# Minibinder variants against a Dendrobium catenatum protein

The target was the reverse transcriptase zinc-binding domain-containing protein from Dendrobium catenatum.

Target sequence: MAISGGLKTADSLLAKGIIVDPNCALCHCYAESVSHLFFECDYSFSIISKLMSNLGYLLFRPNVLQIFEYIKDTHDKNKEFYYLLICTSVYFIWRERNERKFGGNSVSSTSLALKIKAAVLSKIMRWKSREILMDLL

Starting binder sequence: DRAERIAERVTKAIKEEGDYEKAGRLMQNVDEDEFIDIMLILARDEEIREVFADKSKVLIFFKNVFKNHN

Backbone model:
């Protein structure tokens, strides 16, 4: 379970009399927590592994902090891209969790990964660093 | 550009004020395209990248980005 002060999750809503489904809206298998959503959850891990695998980057099941710490400590010239990719992934996954929790349509992990990739690629093309884009895809 | 103005305010909140709660709140009403533009600007700043590598600071920031009542 994530340390208190993280994202507002079902476990924080269960405090004192609020009746909600404590299971993760993405995978339906485990209690929701920040650590679970990013990226122990099968749904969210599937997304990040597809995005990082395509860019020649292999991760164990990390939490989001471990990814940021890894990128901080590396001398990879593509740090900006990885930060953008991870932050965009967090945003899209949280929105999908909300859509599922509050009556919206649901999107498969494969489809969401493609949406995240397309959104990030469109911004990188505007960087004038086309070589970086081609190398990372 | 709205994304640039928000990014400037977020950068100031993080770097000058050390107020990660305010930084996150500034991100609450952006659309998808603006969010990505702002994060692109922030990701270029080494000092902000170090903030995101700090557990307590990054959690405060994202908590407040997503701080809407469900």
């Amino acid at each position: 379970m994530a340390i208190s002060g993280g994202l507002k999750t079902a476990d924080s809503l269960l405090a004192k009399g609020i009746i909600v489904d404590p299971n993760c809206a993405l995978c339906h298998c485990y209690a929701e927590s920040v650590s679970h959503l990013f990226f122990e959850c099968d749904y969210s891990f599937s997304i990040i592994s597809k995005l990082m695998s395509n860019l020649g980057y292999l991760l164990f099941r990390p939490n989001v902090l471990q990814i940021f710490e890894y990128i901080k400590d590396t001398h990879d010239k593509n740090k900006e891209f990885y930060y953008l990719l991870i932050c965009t992934s967090v945003y899209f996954i949280w929105r999908e969790r909300n859509e599922r929790k509050f009556g919206g349509n649901s999107v498969s992990s494969t489809s969401l990964a493609l949406k995240i990739k397309a959104a990030v690629l469109s911004k990188i093309m505007r960087w004038k660093s086309r070589e970086i884009l081609m190398d990372l895809l | 550009d709205r994304a640039e103005r928000i990014a400037e305010r977020v950068t100031k909140a993080i770097k000058e004020e050390g107020d990660y709660e305010k930084a996150g709140r500034l991100m609450q009403n952006v659309d998808e395209d603006e969010f990505i533009d702002i994060m692109l600007i922030l990701a270029r700043d080494e000092e902000i990248r170090e903030v995101f590598a700090d557990k307590s600071k990054v959690l405060i920031f994202f908590k407040n980005v997503f701080k809407n009542h469900n």

All structures and binding outcomes described here were predicted by computation, and none was measured in an experiment.

## Round 1: Position 36

Mutating the binder's isoleucine 36 to arginine gave a large predicted loss against the starting design, which remained the incumbent. From helix 3, the isoleucine had rested against the target's Thr88 and Lys123, whereas the arginine variant could not be placed reliably. A long, positive side chain probably suited neither the space nor the neighbouring lysine.

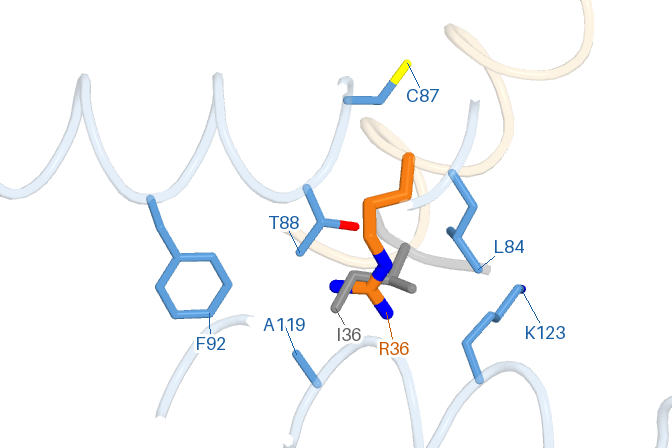
Isoleucine 36 to arginine, with the old side chain gray, the new one orange and target residues, including Thr88 and Lys123, blue. Dashes in these pictures mark polar contacts in a single prediction; the text goes by what most predictions agree on, which may be fewer bonds.

## Round 2: Position 43

Changing alanine 43 to leucine, further along binder helix 3, was predicted to boost binding greatly. Alanine had touched only Glu80 of the target, while leucine reached Tyr83, Leu84 and Cys87. The larger side chain apparently covered a hydrophobic patch that a methyl group could not. This variant became the incumbent.

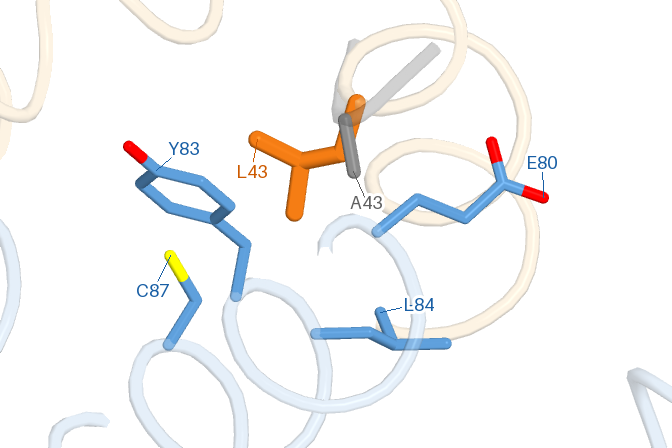
Alanine 43 to leucine, with target Glu80, Tyr83, Leu84 and Cys87.

## Round 3: Position 58

Predicted binding was essentially unchanged by valine 58 to leucine, in binder helix 5. Valine had grazed the target's Val64 and Phe68, and leucine grazed Val34 and Val64. The binder shifted, gaining a salt bridge from its Arg44 to target Glu80 but losing the backbone hydrogen bond from its Val30 to target Tyr91. Such exchanges may have cancelled out, and the incumbent stayed.

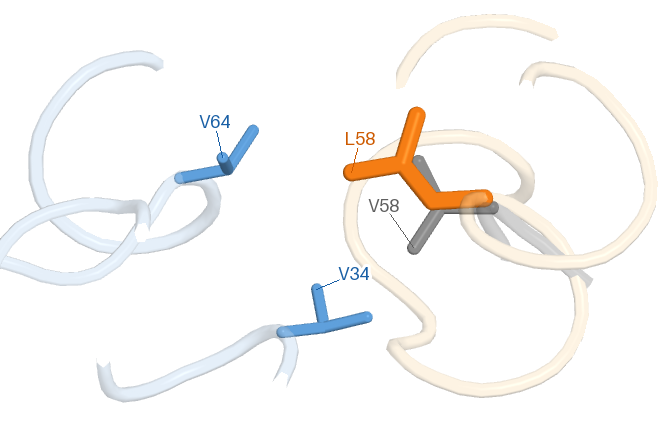
Valine 58 to leucine near target Val34 and Val64, with the old binder laid onto the new pose.

## Round 4: Position 36

With isoleucine 36 mutated to asparagine, the design was expected to be a much weaker binder. In the incumbent, the isoleucine sat among the target's Leu84, Thr88, Phe92, Ala119 and Lys123; with asparagine, no dependable arrangement emerged. A polar amide is costly to bury in largely nonpolar surroundings, which was the likely difficulty.

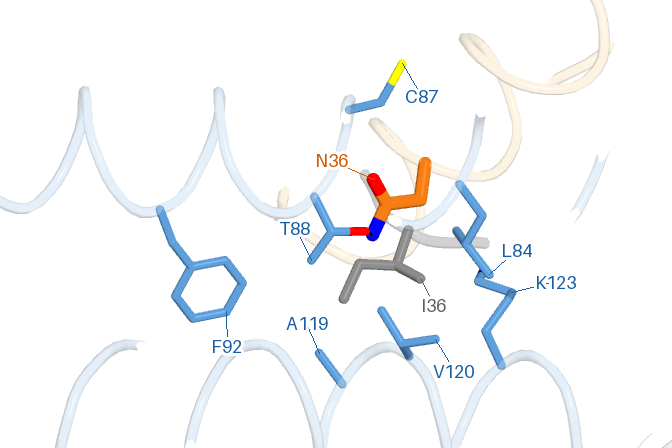
Isoleucine 36 to asparagine, amid target Leu84, Thr88, Phe92, Ala119 and Lys123.

## Round 5: Position 39

Methionine 39 to isoleucine, in binder helix 3, brought a predicted loss. Both side chains lay against target Cys87, but binder Leu40 lost contact with target Lys123, and binder Glu32 lost its packing against target Arg95. The stiffer, β-branched isoleucine may have seated the helix less comfortably than the flexible methionine, which was retained.

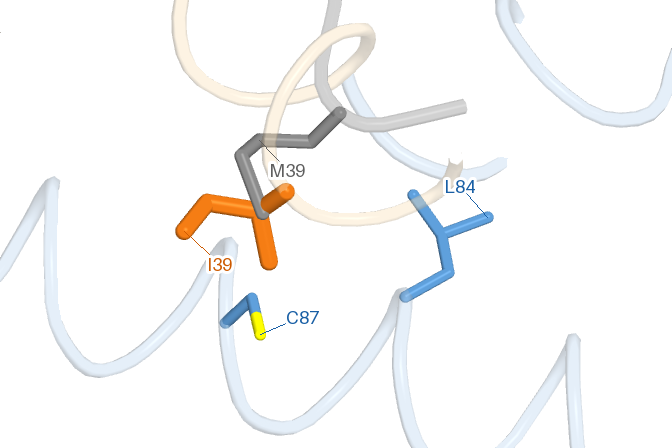
Methionine 39 to isoleucine, beside target Leu84 and Cys87.

## Round 6: Position 64

Mutating asparagine 64 to phenylalanine made no appreciable difference to predicted binding. Neither residue held a consistent contact with the target from this spot on binder helix 5, so the aromatic ring presumably had nothing to bury itself against. The mutation was not kept.

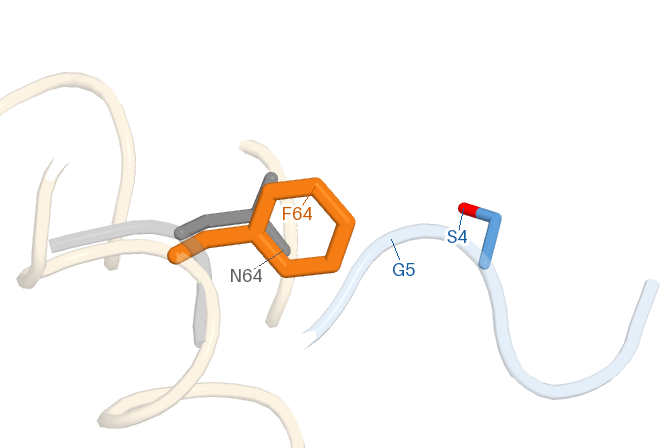
Asparagine 64 to phenylalanine, with target Ser4 and Gly5.

## Round 7: Position 49

Arginine 49 to methionine, in binder helix 4, produced a predicted gain. Arginine had leaned on target Tyr83; methionine kept that contact and added Lys79 and Glu80, while binder Glu46 formed a salt bridge with Lys79. Removing a positive charge plausibly let the target's lysine come closer. The new incumbent carried both Leu43 and Met49.

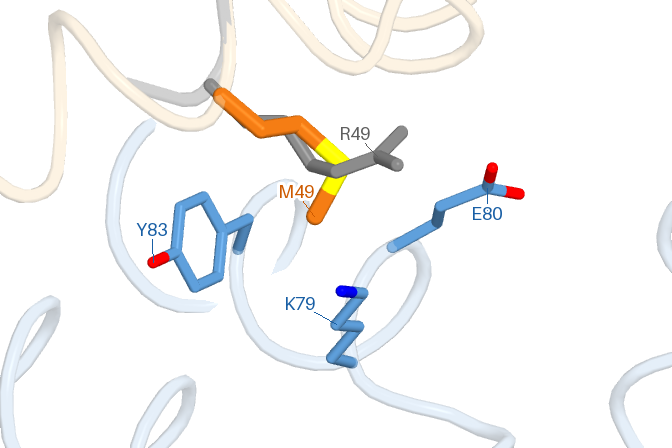
Arginine 49 to methionine, with target Lys79, Glu80 and Tyr83.

## Round 8: Position 62

Changing phenylalanine 62 to leucine was predicted to diminish binding sharply. The ring, on binder helix 5, had covered the target's Cys87 and Val90, but leucine only brushed Val90. The binder moved, and its Glu32 lost the salt bridge to target Arg95. Hydrophobicity alone seemed insufficient without the ring's size and shape.

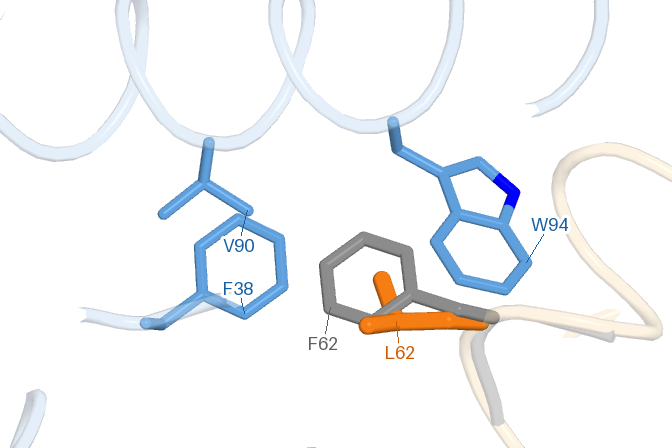
Phenylalanine 62 to leucine near target Phe38, Val90 and Trp94, with the old binder laid onto the new pose.

## Round 9: Position 58

Valine 58 to leucine, now tried on the incumbent containing Met49, gave a large predicted loss. The side chain traded target Phe68 for Leu65, binder Glu46 and Met49 both let go of target Lys79, and binder Phe35 left target Cys87. A mutation that was neutral in round 3 may have become costly because there were now Lys79 contacts to disturb.

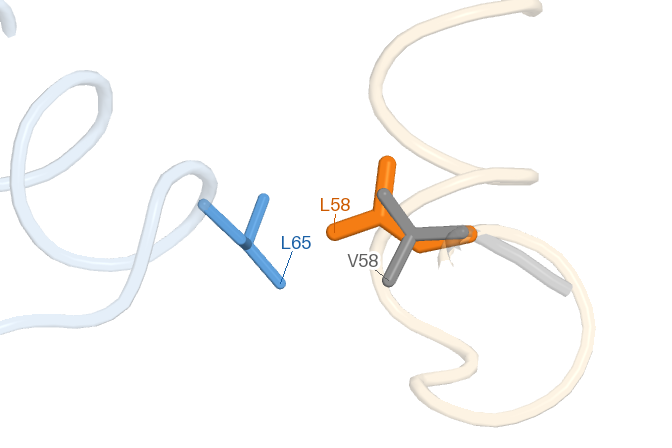
Valine 58 to leucine near target Leu65, with the old binder laid onto the new pose.

## Round 10: Position 44

The variant taking arginine 44 to tyrosine, in helix 3, was expected to be a far weaker binder. Arginine had only skimmed the target's Glu80 and Lys128. Tyrosine engaged Lys79, Glu80 and Tyr83 and hydrogen-bonded to the Glu80 backbone, but the binder shifted. Its Val30 lost the hydrogen bond to target Tyr91, and its Glu32 exchanged a salt bridge with target Lys115 for one with Lys123. The new contacts apparently did not repay that displacement.

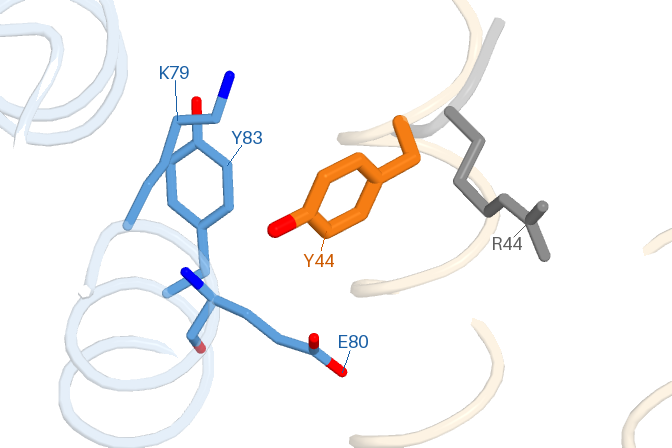
Arginine 44 to tyrosine near target Lys79, Glu80 and Tyr83, with the old binder laid onto the new pose.

## Round 11: Position 62

Mutating the binder's phenylalanine 62 to aspartate led to a severe predicted loss. Where the ring had met target Cys87 and Val90, the variant had no trustworthy docking. A short carboxylate would be poorly solvated against that nonpolar surface, and together with the leucine result this suggested a need for hydrophobic bulk.

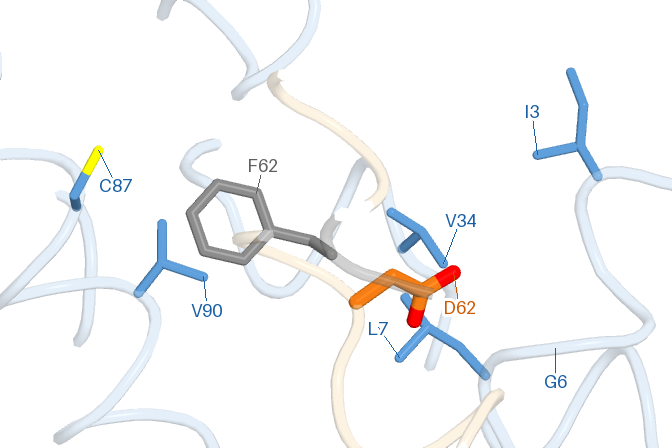
Phenylalanine 62 to aspartate near target Leu7, Cys87 and Val90, with the variant laid onto the earlier pose.

## Round 12: Position 33

Aspartate 33 to alanine, in binder helix 3, was predicted to diminish binding substantially. The aspartate had formed a salt bridge with target Lys123, which alanine scarcely reached. Binder Glu32 also lost its bridge to target Lys115, and binder Ile36 its contact with target Phe92. The charge pair probably helped hold this end of the helix in place.

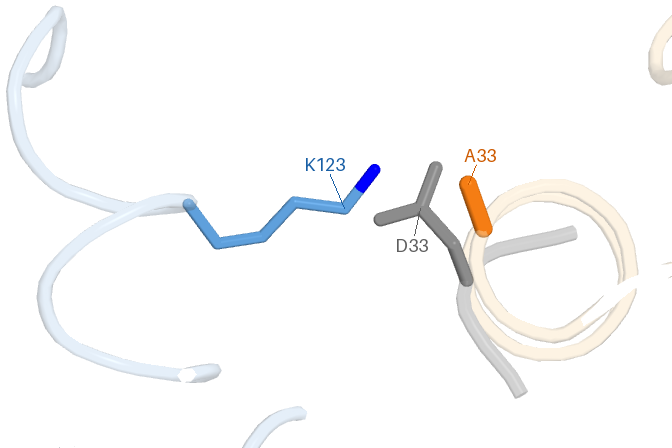
Aspartate 33 to alanine near target Lys123, with the old binder laid onto the new pose.

## Round 13: Position 40

Leucine 40 to tyrosine, also in binder helix 3, left predicted binding about level. Tyrosine preserved leucine's contact with target Leu84 and extended to Ile124 and Trp127. Binder Asp37 gained a hydrogen bond to Trp127, and binder Glu4 a salt bridge to target Arg130. The contacts did not explain the lack of improvement, and the incumbent stood.

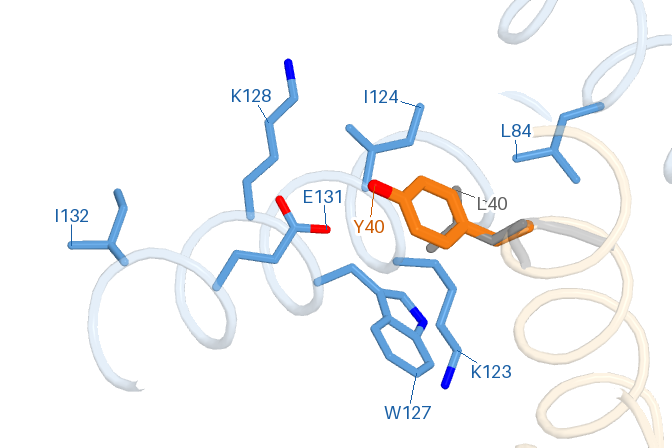
Leucine 40 to tyrosine, with target residues including Leu84, Ile124 and Trp127.

## Round 14: Position 35

Changing phenylalanine 35 to tyrosine caused a large predicted loss. The ring, on binder helix 3, still lay against target Cys87 and Tyr91, and its hydroxyl bonded to the Cys87 backbone. Some packing was added elsewhere, but the links from binder Val30 to target Tyr91 and from binder Glu32 to target Lys115 disappeared. Accommodating the hydroxyl may have cost more than its hydrogen bond returned.

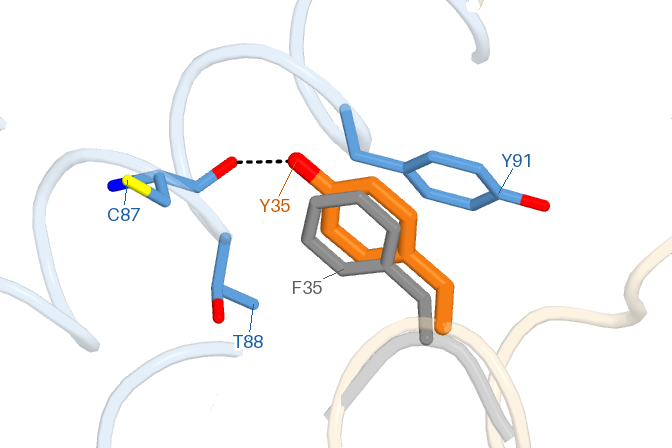
Phenylalanine 35 to tyrosine, with target Cys87, Thr88 and Tyr91.

## Round 15: Position 32

Shortening glutamate 32 to aspartate, in helix 3, was expected to make a much weaker binder. Aspartate still touched the target's Tyr91 and Phe92 and paired with Arg95, but it lost glutamate's packing against Arg95 and its salt bridge to Lys115. Since the charge was unchanged, reach was probably what mattered.

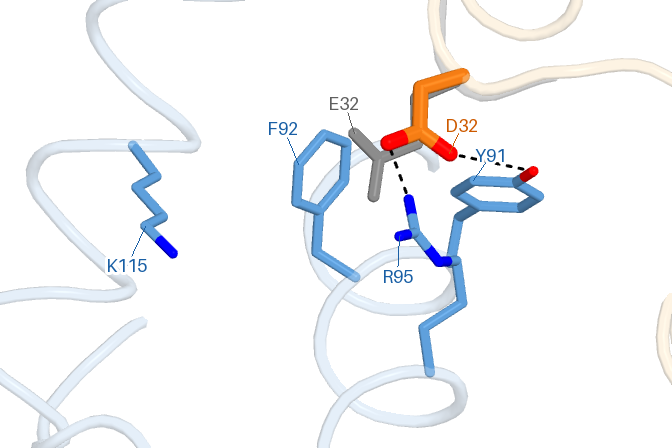
Glutamate 32 to aspartate, with target Tyr91, Phe92, Arg95 and Lys115.

## Round 16: Position 36

The binder mutation isoleucine 36 to tyrosine was predicted to diminish binding greatly. Isoleucine had nestled among target Thr88, Phe92, Ala119 and Lys123, while the tyrosine variant found no convincing placement. The ring was probably too bulky; taken with arginine and asparagine, it pointed to a site needing a compact, nonpolar occupant.

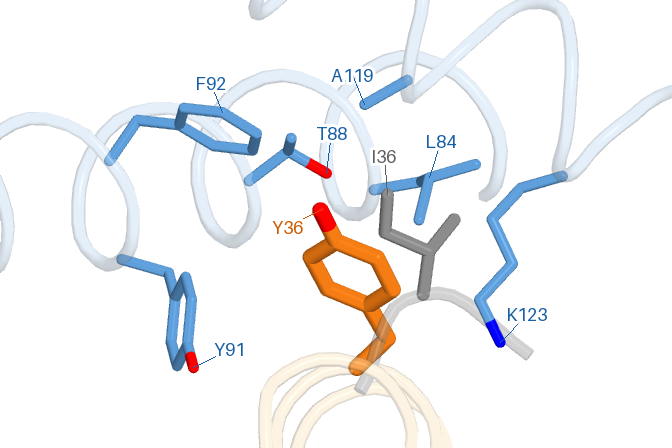
Isoleucine 36 to tyrosine, amid target Thr88, Phe92, Ala119 and Lys123.

## Round 17: Position 32

For glutamate 32 to tryptophan, the outcome was a heavy predicted loss. The indole spread over the target's Thr88, Tyr91, Phe92, Ala119 and Lys123 but could not form glutamate's salt bridges to Arg95 and Lys115. The binder shifted, and its Ile36 parted from target Phe92 and Ala119. Tryptophan seemed both to sacrifice charge pairing and to crowd its neighbour.

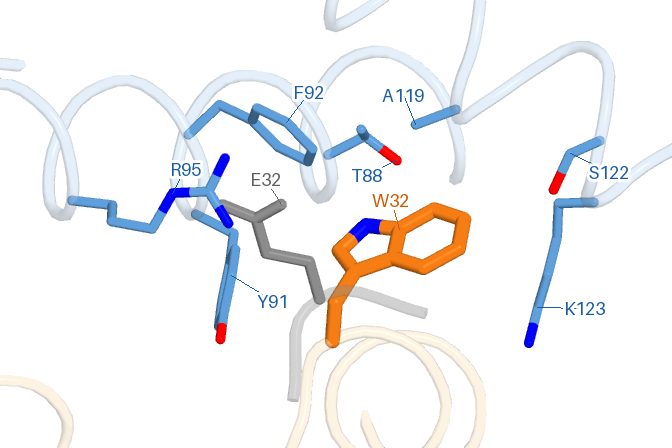
Glutamate 32 to tryptophan, with target residues including Tyr91, Phe92, Arg95 and Ala119.

## What the predictions favored

The best design combined alanine 43 to leucine with arginine 49 to methionine. It was expected to be a much stronger binder than the starting design, and its interface was modelled with confidence.

Final binder sequence: DRAERIAERVTKAIKEEGDYEKAGRLMQNVDEDEFIDIMLILLRDEEIMEVFADKSKVLIFFKNVFKNHN

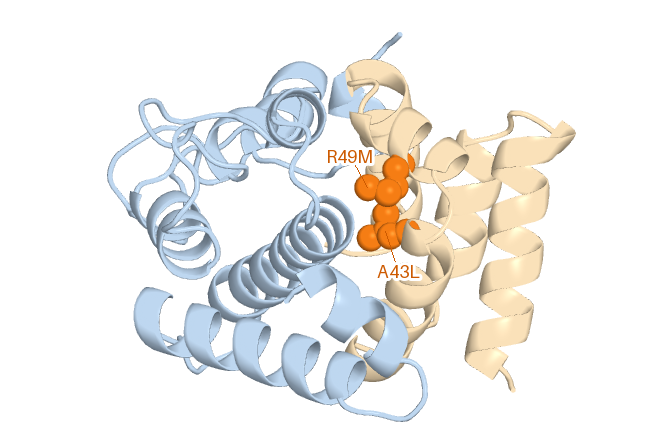
The final complex, with the target pale blue, the binder pale orange and the changed side chains, Leu43 and Met49, as orange spheres.

The predictions favored a closely fitted hydrophobic face against the target helix bearing Tyr83, Leu84, Cys87, Val90 and Tyr91. On the binder, that meant phenylalanine at 35 and 62, compact isoleucine at 36, flexible methionine at 39, and leucine in preference to alanine at 43. Uncharged methionine at 49 suited the area around target Lys79, with valine preferred at 58 once Met49 was present. Binder Phe52 and Phe66 extended this face but were never varied.

Beside that core, the predictions favored acidic residues facing the target's basic ones: a glutamate at binder position 32, long enough to reach both Arg95 and Lys115, and an aspartate at 33 for Lys123. They disfavored removing those charges, placing polar groups at binder positions 35, 36 or 62, shrinking residue 62, and adding aromatic bulk at 32 or 44. Aromatic residues at 40 and 64 were tolerated without benefit. Extra contacts brought no predicted gain when they displaced the binder from its existing fit.